# Designing a nanobody against ribosomal protein bS16

The target is bS16, a protein of the small ribosomal subunit of Clostridioides difficile.

Target sequence: MAVKIRLKRMGANKKPFYRIVVADSRAPRDGKFIEEIGYYNPISEPKQVRINDEKAIKWLATGAQPTEVVKKLLVKNGVIEKFEASKQAK

Starting nanobody: QVQLVESGGGSVQAGGSLRLSCVASGDTVFLLAYGWFRQAPGKEREGVAALDRVDERTYYADSVKGRFTVSLDNAKNTVYLQMNSLKPEDTALYYCAANEATYDDHFLPSNYKYWGQGTQVTVSA

In silico complex, binder last:
């Protein structure tokens, strides 16, 4: 089963807001998802990104594939660094 | 802030190809939508191709489908428009556009906050 981490748009009109979700890659992009791991508000000042690091790292460890935009958000928020550190064992 | 700079325009005979580039710089991690628009003399600006990073789809105007391809090099923050089988009616000033959110109408110019200066494409018969 292929699992992706992708953005899901909320508030489709004038006030876009995005959930960061884990979903089966075969699911419709606007359909059901397995778990929400954060959100992104592009119109706030400053822009708001919230990511549950523990959930994100768990799904990354299972081989979930972030979209390119989600990958950039995970890098910017330090999640990829934490994930790589967790693989090298403490 | 985001800056967009187009390049790759020029003159070509009908049937030819050109590849336009649009380099995005600045705070580009938040760009979720890219679009290519064009404006011929005496006409309104029209959408040509768009790339939505949320649904990971590309969109094309009917007049260019099958001939134009939009793509993104994430590492270089560069959007491309590959234009094949060019026709004289493709002659226009081509603009790159981008936005920090996605909307349903991919070809509505007011949905894009950032714009480049444009690059001229001229297709002779």
């Amino acid at each position: 089963m292929a699992v992706k981490i992708r953005l899901k748009r909320m508030g489709a009109n004038k006030k876009p807001f995005y959930r960061i979700v884990v979903a089966d890659s075969r699911a419709p992009r606007d359909g059901k998802f397995i778990e929400e791991i954060g959100y992104y508000n592009p119109i706030s000042e400053p822009k708001q990104v919230r990511i549950n690091d523990e959930k994100a790292i768990k799904w990354l460890a299972t081989g979930a594939q972030p979209t390119e935009v989600v990958k950039k958000l995970l890098v910017k928020n330090g999640v990829i660094e934490k994930f790589e550190a967790s693989k090298q064992a403490k | 802030q985001v800056q967009l700079v187009e390049s790759g325009g020029g003159s070509v005979q009908a049937g030819g190809s050109l590849r336009l580039s649009c380099v995005a710089s600045g705070d580009t991690v938040f760009l979720l939508a890219y679009g290519w628009f064009r404006q011929a003399p005496g006409k309104e600006r029209e959408g040509v191709a768009a790339l939505d990073r949320v649904d990971e789809r590309t969109y094309y105007a009917d007049s260019v489908k099958g001939r134009f391809t939009v793509s993104l090099d994430n590492a270089k923050n560069t959007v491309y428009l590959q234009m094949n089988s060019l026709k004289p009616e493709d002659t226009a000033l081509y603009y790159c556009a981008a936005n920090e959110a996605t909307y349903d109408d991919h070809f509505l110019p007011s949905n894009y906050k950032y714009w480049g200066q444009g690059t001229q494409v001229t297709v002779s018969a």

The site on bS16 spans strands (Leu7, Arg9, Tyr18, Tyr40), loops (including Asn13, Pro16, Arg29, Lys47) and a helical stretch (including Val69, Lys72, Leu73, Lys76). All structures and outcomes here are computed predictions, not laboratory measurements.

Numbering runs sequentially along each chain, not by an antibody scheme. Mutations are always in the nanobody, and the residues they contact belong to the target. Each design modifies the best one so far, the incumbent, and is compared with it.

## 1. What does Phe30Trp + Asp55Lys do?

Phe30 in CDR1 rests against the target's Tyr40, Lys47, Leu73 and Lys76, while Asp55 in CDR2 makes a backbone hydrogen bond to Arg29. The modelled interaction gets weaker. No reliable pose emerges, so extra bulk at 30 and a positive charge near Arg29 are only suspects.

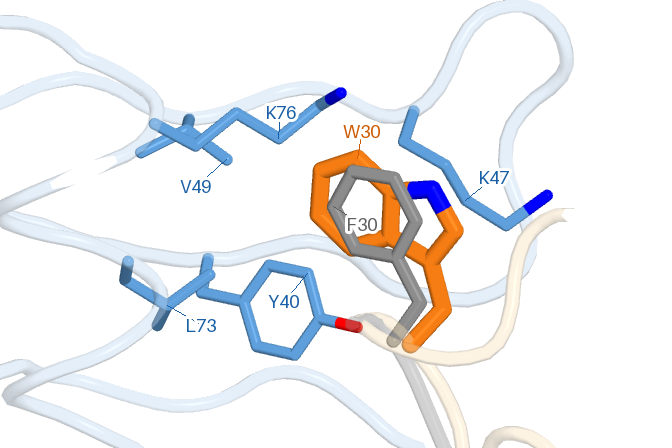
Phe30Trp beside the target's Tyr40, Lys47 and Leu73, with the old side chain gray, the new one orange and target residues blue. Each close-up shows one of several predicted models, with close polar atoms joined by dashes; only those that persist from model to model count as bonds in the text.

## 2. What happens with Glu100Thr?

Glu100 in CDR3 lies against the target's Lys47 and forms a salt bridge with it. With threonine, the modelled interaction is much weaker and the nanobody cannot be placed with confidence. The starting design may depend on that charge pair.

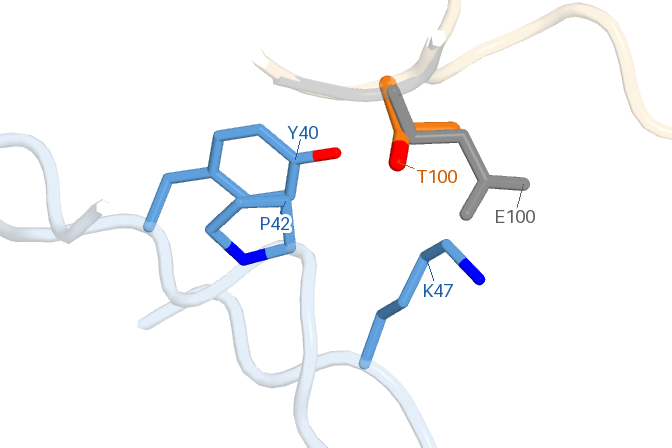
Glu100Thr laid onto the earlier pose, near the target's Tyr40, Pro42 and Lys47.

## 3. How does Arg53Glu fare?

Arg53 in CDR2 touches the target's Val69 and sits close to the positive Lys72. The modelled interaction gets stronger, making this the incumbent.

Glu53 still touches Val69 and gains no salt bridge, so relief of charge repulsion is the likely benefit. The nanobody's Glu100 adds a backbone hydrogen bond to Tyr40, Ala101 reaches Pro42, and the framework's hydrogen bonds to Lys72 rearrange.

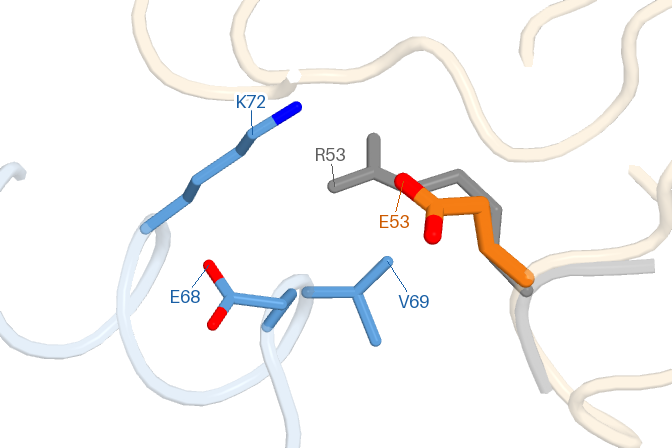
Arg53Glu with the target's Glu68, Val69 and Lys72.

## 4. What comes of Asp104Leu?

Asp104 in CDR3 forms a salt bridge with the target's Arg9, and meets Asn13 through packing and a backbone hydrogen bond. The modelled interaction is essentially unchanged, so the incumbent stays. Leucine keeps the Asn13 contacts, and a new salt bridge from the nanobody's Glu56 to Arg29 may offset the lost one.

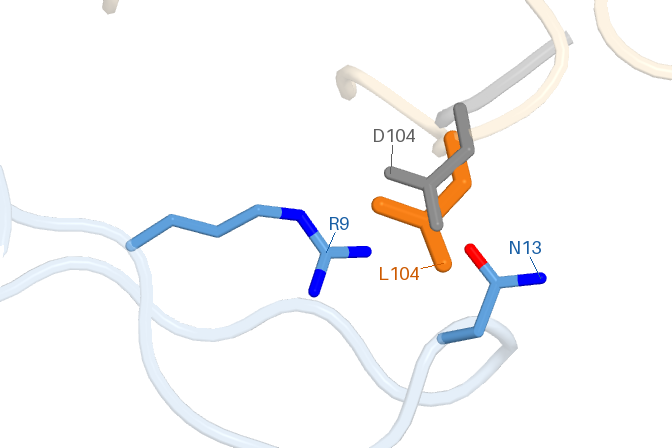
Asp104Leu with the target's Arg9 and Asn13.

## 5. What about Asp55Glu + Asp104Leu?

In the incumbent, Asp55 leans on the target's Arg29, and Asp104 contacts Arg9 and Asn13. This pair strengthens the modelled interaction, and both mutations are carried forward.

Leu104 behaves as before, the Glu56 bridge to Arg29 reappears, and the nanobody's Thr102 gains a hydrogen bond to Arg9. Comparison with design 4 points to Glu55, at least alongside Leu104. Yet it only grazes Arg29, so its own contacts do not explain the gain.

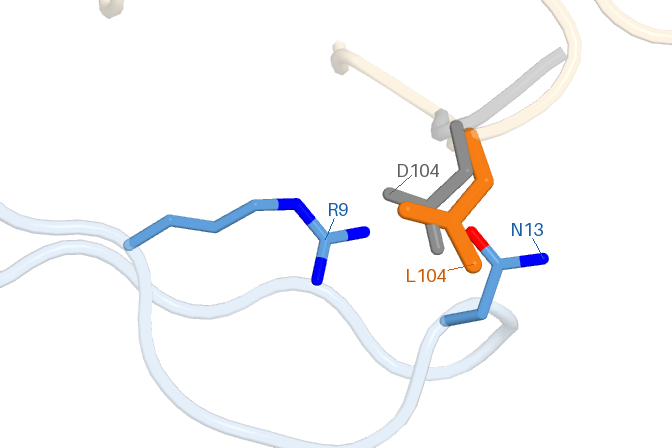
Asp104Leu beside the target's Arg9 and Asn13.

## 6. What follows from Glu55Asp + Tyr103Asp?

Glu55 is at the fringe of the target's Arg29, while Tyr103 in CDR3 lies across Asn13, Lys14 and Pro16. The modelled interaction weakens sharply.

Asp55 remains peripheral, Asp103 holds no lasting contact, and the nanobody's Ala101 and Thr102 each lose some of their hold. Removing the broad ring probably loosens CDR3, though the return to Asp55 may contribute.

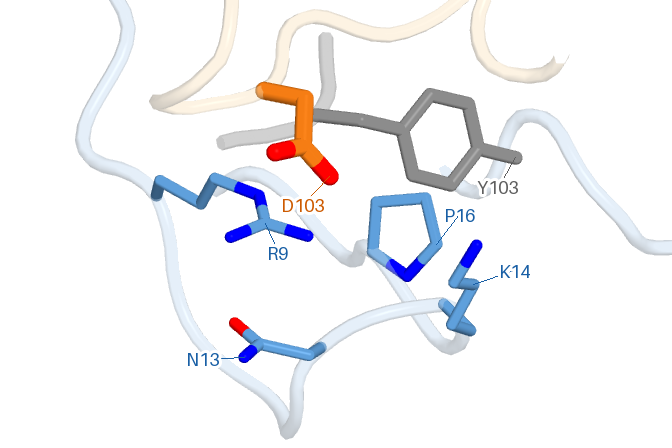
Tyr103Asp with the target's Arg9, Asn13, Lys14 and Pro16.

## 7. How does Val54Ile + Tyr103Leu turn out?

Val54 in CDR2 nestles against the target's Leu7 and Tyr18, with a backbone hydrogen bond to Arg29. Tyr103 covers Asn13, Lys14 and Pro16. The result is a much weaker modelled interaction, with no dependable pose. Both replacements are hydrophobic, which suggests that shape matters at one or both positions.

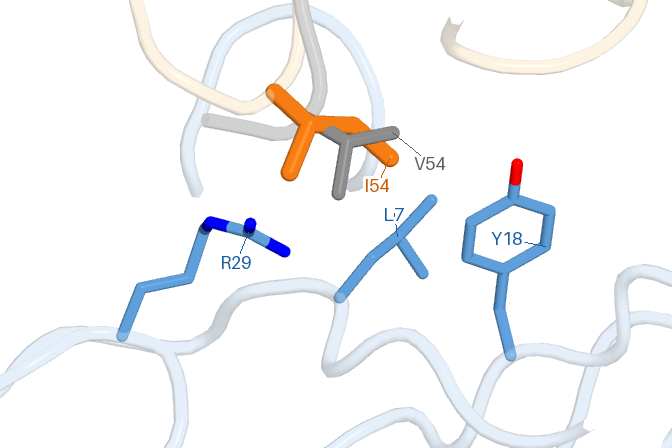
Val54Ile with the target's Leu7, Tyr18 and Arg29.

## 8. What does Glu53Leu + Glu55Asp change?

Glu53 touches the target's Val69, and Glu55 brushes Arg29. The modelled interaction gets weaker. Both new residues make much the same contacts as the old, leaving the cause unclear. A negative charge may suit the surroundings of Lys72 better than leucine does, but designs 4 and 5 suggest that Asp55 alone could account for the decline.

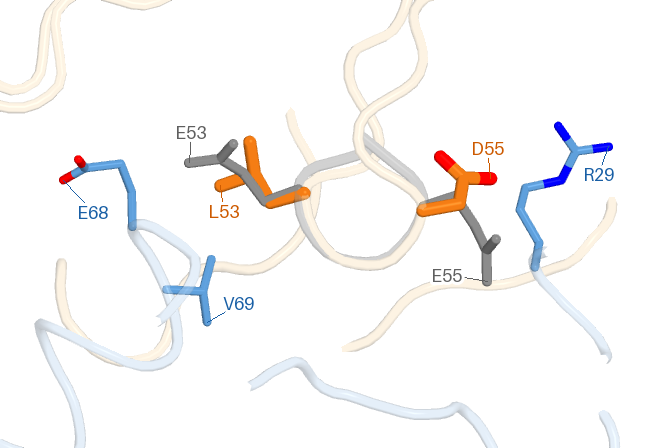
Glu53Leu + Glu55Asp with the target's Arg29, Glu68 and Val69.

## 9. What is the effect of Leu31Lys?

Leu31 in CDR1 has only glancing contact with the target's Val69. Lysine leaves the modelled interaction far weaker, and no trustworthy pose is found. So small a contact does not explain this. Leucine may support the loop's shape, or a charge may be costly beside this hydrophobic surface.

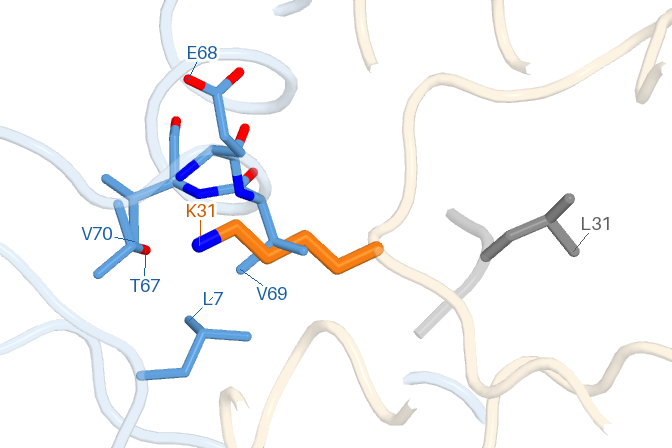
Leu31Lys laid onto the earlier pose, near the target's Leu7, Glu68 and Val69.

## 10. Where does Glu55Tyr + Tyr103Arg lead?

Glu55 hardly meets the target's Arg29, whereas Tyr103 spans Asn13, Lys14 and Pro16. The modelled interaction gets much weaker.

Tyr55 packs against Arg29 and makes a backbone hydrogen bond to it. Arg103 hydrogen-bonds to the backbone of Asn13, but gives up Lys14 and Pro16 and comes close to the positive Arg9. Repulsion and lost packing plausibly outweigh the new contacts.

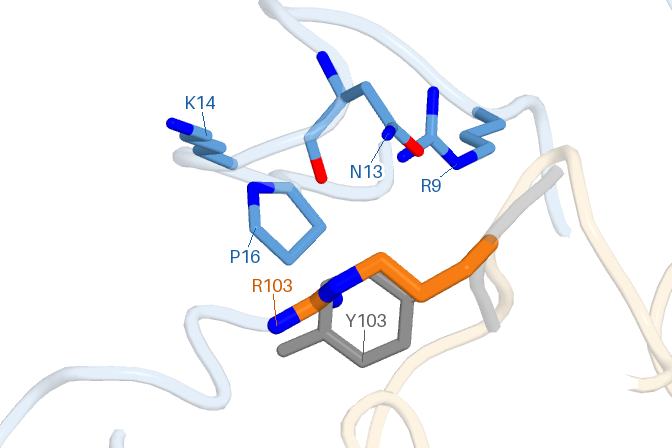
Tyr103Arg with the target's Arg9, Asn13, Lys14 and Pro16.

## 11. What does Leu104Ser do?

Leu104 lies against the target's Asn13 and hydrogen-bonds to it through the backbone. The modelled interaction holds about level, and the incumbent remains. Serine scarcely reaches Asn13, so this contact seems to contribute little.

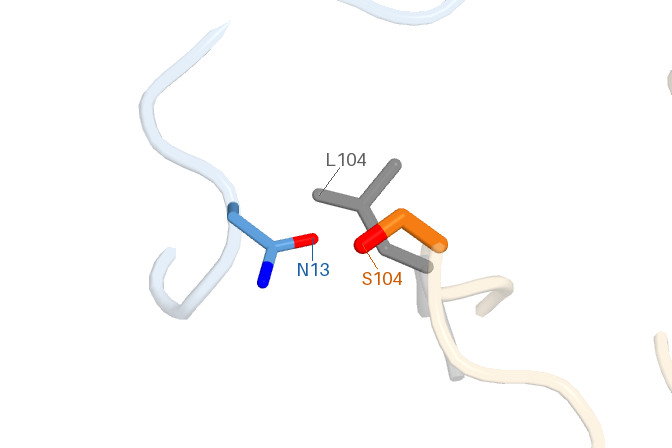
Leu104Ser with the target's Asn13.

## 12. How does Phe30Trp + Leu32Val fare?

Phe30 sits among the target's Tyr40, Lys47, Leu73 and Lys76, and Leu32, also in CDR1, contacts Leu7, Tyr18, Tyr40 and Val69. Together the mutations greatly weaken the modelled interaction.

Trp30 retains the old contacts, adding Val49 and a backbone hydrogen bond to Tyr40, while Val32 reaches only Val69. An underfilled hydrophobic patch at 32 is the likelier cause, although tryptophan is not cleared.

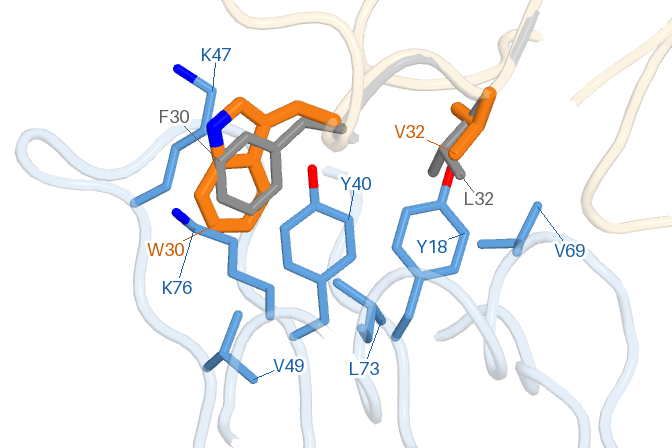
Phe30Trp + Leu32Val with the target's Tyr18, Tyr40, Val49, Val69 and Leu73.

## 13. What happens with Glu56Ile + Glu100Thr?

Glu56 in CDR2 forms salt bridges with the target's Lys4 and Arg29. Glu100 pairs with Lys47 and makes a backbone hydrogen bond to Tyr40. The modelled interaction gets stronger, and this design becomes the incumbent.

Ile56 packs against Arg29, Thr100 keeps the Tyr40 bond and the packing on Lys47, and the nanobody's Phe30 now reaches Val49. Packing may compensate for the exposed salt bridges, which compete with water. Neither mutation can be credited alone, and the contrast with design 2 suggests that Thr100 depends on the surrounding sequence.

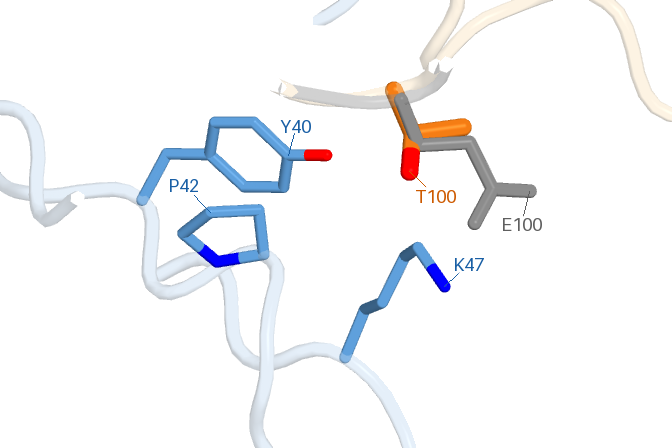
Glu100Thr with the target's Tyr40, Pro42 and Lys47.

## 14. What comes of Phe30Leu + Leu32Ser?

Phe30 now contacts the target's Tyr40, Lys47, Val49, Leu73 and Lys76, while Leu32 fills the patch around Leu7, Tyr18, Tyr40 and Val69. A far weaker modelled interaction results, without a credible pose. Shrinking both side chains probably strips too much hydrophobic surface from CDR1.

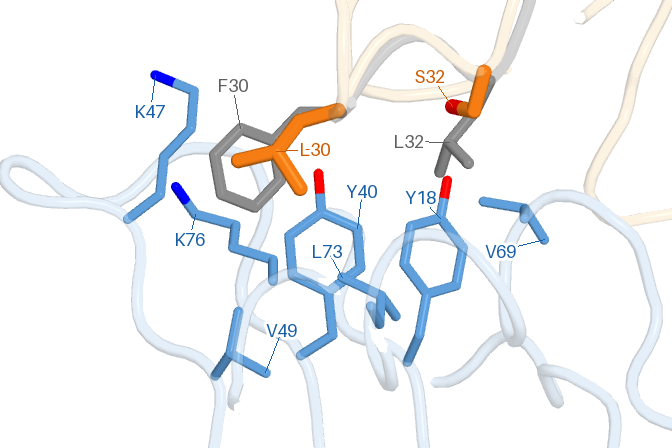
Phe30Leu + Leu32Ser with the target's Tyr18, Tyr40, Val49, Val69 and Leu73.

## 15. What about Ala101Trp?

Ala101 in CDR3 sits against the target's Pro16 and Pro42. With tryptophan, the modelled interaction is much weaker.

The ring touches both prolines and adds Tyr18, but the nanobody's Thr102 loses a hydrogen bond to Arg9 and Tyr103 comes off Lys14 and Pro16. The bulk appears to displace its neighbours.

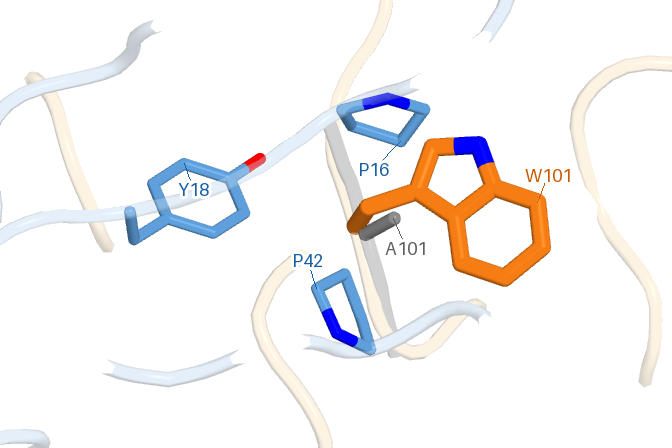
Ala101Trp with the target's Pro16, Tyr18 and Pro42.

## 16. How does Leu32Ile + Tyr103Gln turn out?

Leu32 touches the target's Leu7, Tyr18, Tyr40 and Val69, and Tyr103 rests on Asn13, Lys14 and Pro16. The modelled interaction weakens greatly.

Ile32 keeps Tyr18 and Val69 but misses Leu7 and Tyr40, perhaps because it branches nearer the backbone. Gln103 merely skims the target, and the nanobody's Thr102 loses a hydrogen bond to Arg9. Either mutation could be responsible.

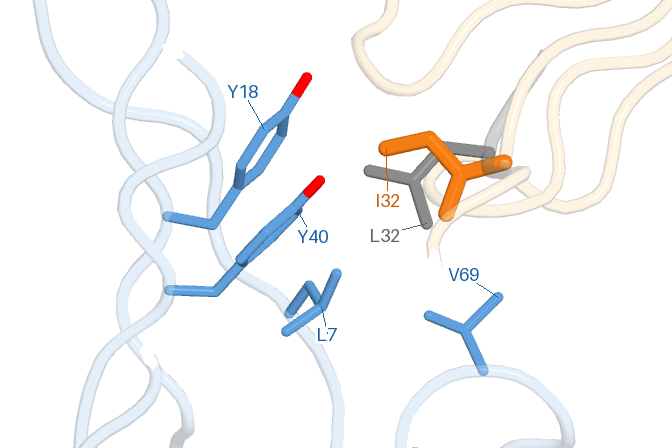
Leu32Ile with the target's Leu7, Tyr18, Tyr40 and Val69.

## 17. What follows from Val54Pro + Leu104Arg?

Val54 packs against the target's Leu7 and Tyr18, and Leu104 against Asn13. The modelled interaction becomes far weaker, and the pose is too uncertain to read. Proline might distort CDR2, or arginine might be repelled by Arg9, the former partner of Asp104.

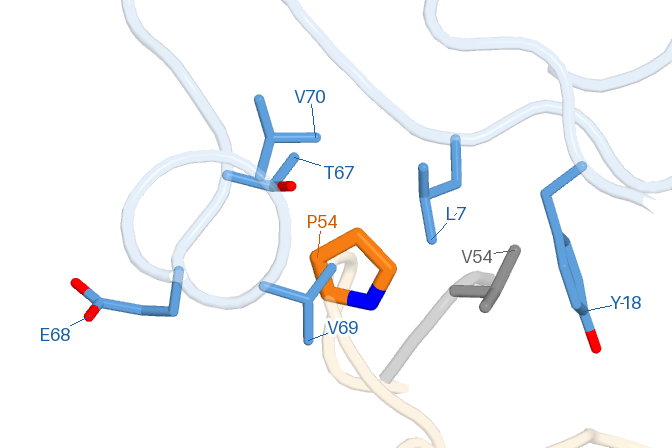
Val54Pro laid onto the earlier pose, near the target's Leu7, Tyr18 and Val69.

## 18. What does Thr102Tyr + Tyr103Ile change?

Thr102 in CDR3 hydrogen-bonds to the target's Arg9 and Tyr18 through both backbone and side chain, and Tyr103 covers Asn13, Lys14 and Pro16. The modelled interaction gets much weaker.

Tyr102 keeps only the backbone bond to Arg9, and Ile103 loses Pro16. Small gains elsewhere apparently cannot replace the short hydroxyl-bearing side chain and the ring beside it.

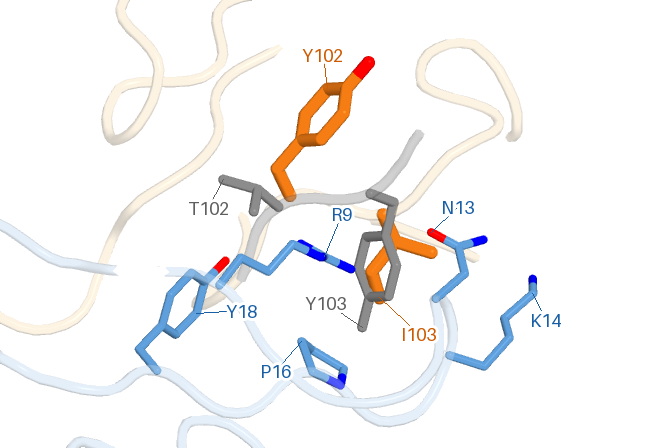
Thr102Tyr + Tyr103Ile with the target's Arg9, Asn13, Lys14, Pro16 and Tyr18.

## The best design

Design 13 is the best overall, carrying Arg53Glu + Asp55Glu + Glu56Ile + Glu100Thr + Asp104Leu. Its modelled interaction is much stronger than that of the starting nanobody, and its interface is predicted with confidence.

Final sequence: QVQLVESGGGSVQAGGSLRLSCVASGDTVFLLAYGWFRQAPGKEREGVAALDEVEIRTYYADSVKGRFTVSLDNAKNTVYLQMNSLKPEDTALYYCAANTATYLDHFLPSNYKYWGQGTQVTVSA

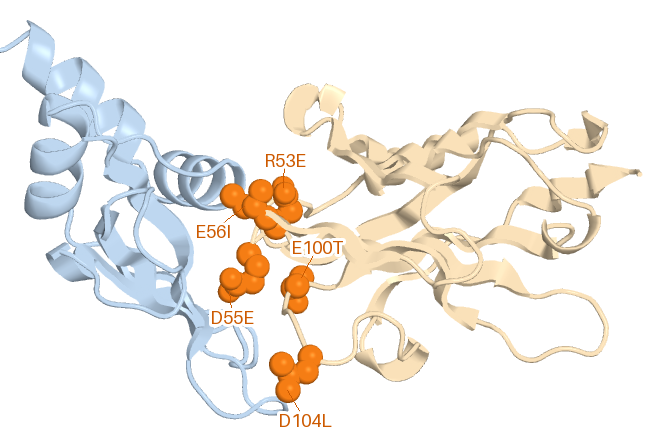
The whole final complex, with the target pale blue, the nanobody pale orange and side chains that differ from the start as orange spheres.

## What this target wants from a binder

The predictions favor a hydrophobic core of Phe30, Leu32 and Val54 against the target's Leu7, Tyr18, Tyr40, Val69 and Leu73, with Leu31 retained beside them. In CDR3 they favor a small residue at 101 against the target's prolines, threonine at 102 to hydrogen-bond with Arg9 and Tyr18, and tyrosine at 103 across Asn13, Lys14 and Pro16. Apart from positions 31 and 101, this evidence comes from paired mutations, so individual preferences are less certain.

Around that core, the predictions favor glutamate at 53 and 55, and isoleucine at 56 together with threonine at 100. Position 104 accepts aspartate, leucine or serine. Salt bridges are not always needed, and extra contacts do not guarantee a stronger modelled interaction. The predictions argue against adding positive charge near the target's Arg9, Arg29 or Lys72, shortening or reshaping Leu32, crowding position 101, and removing the ring at 103.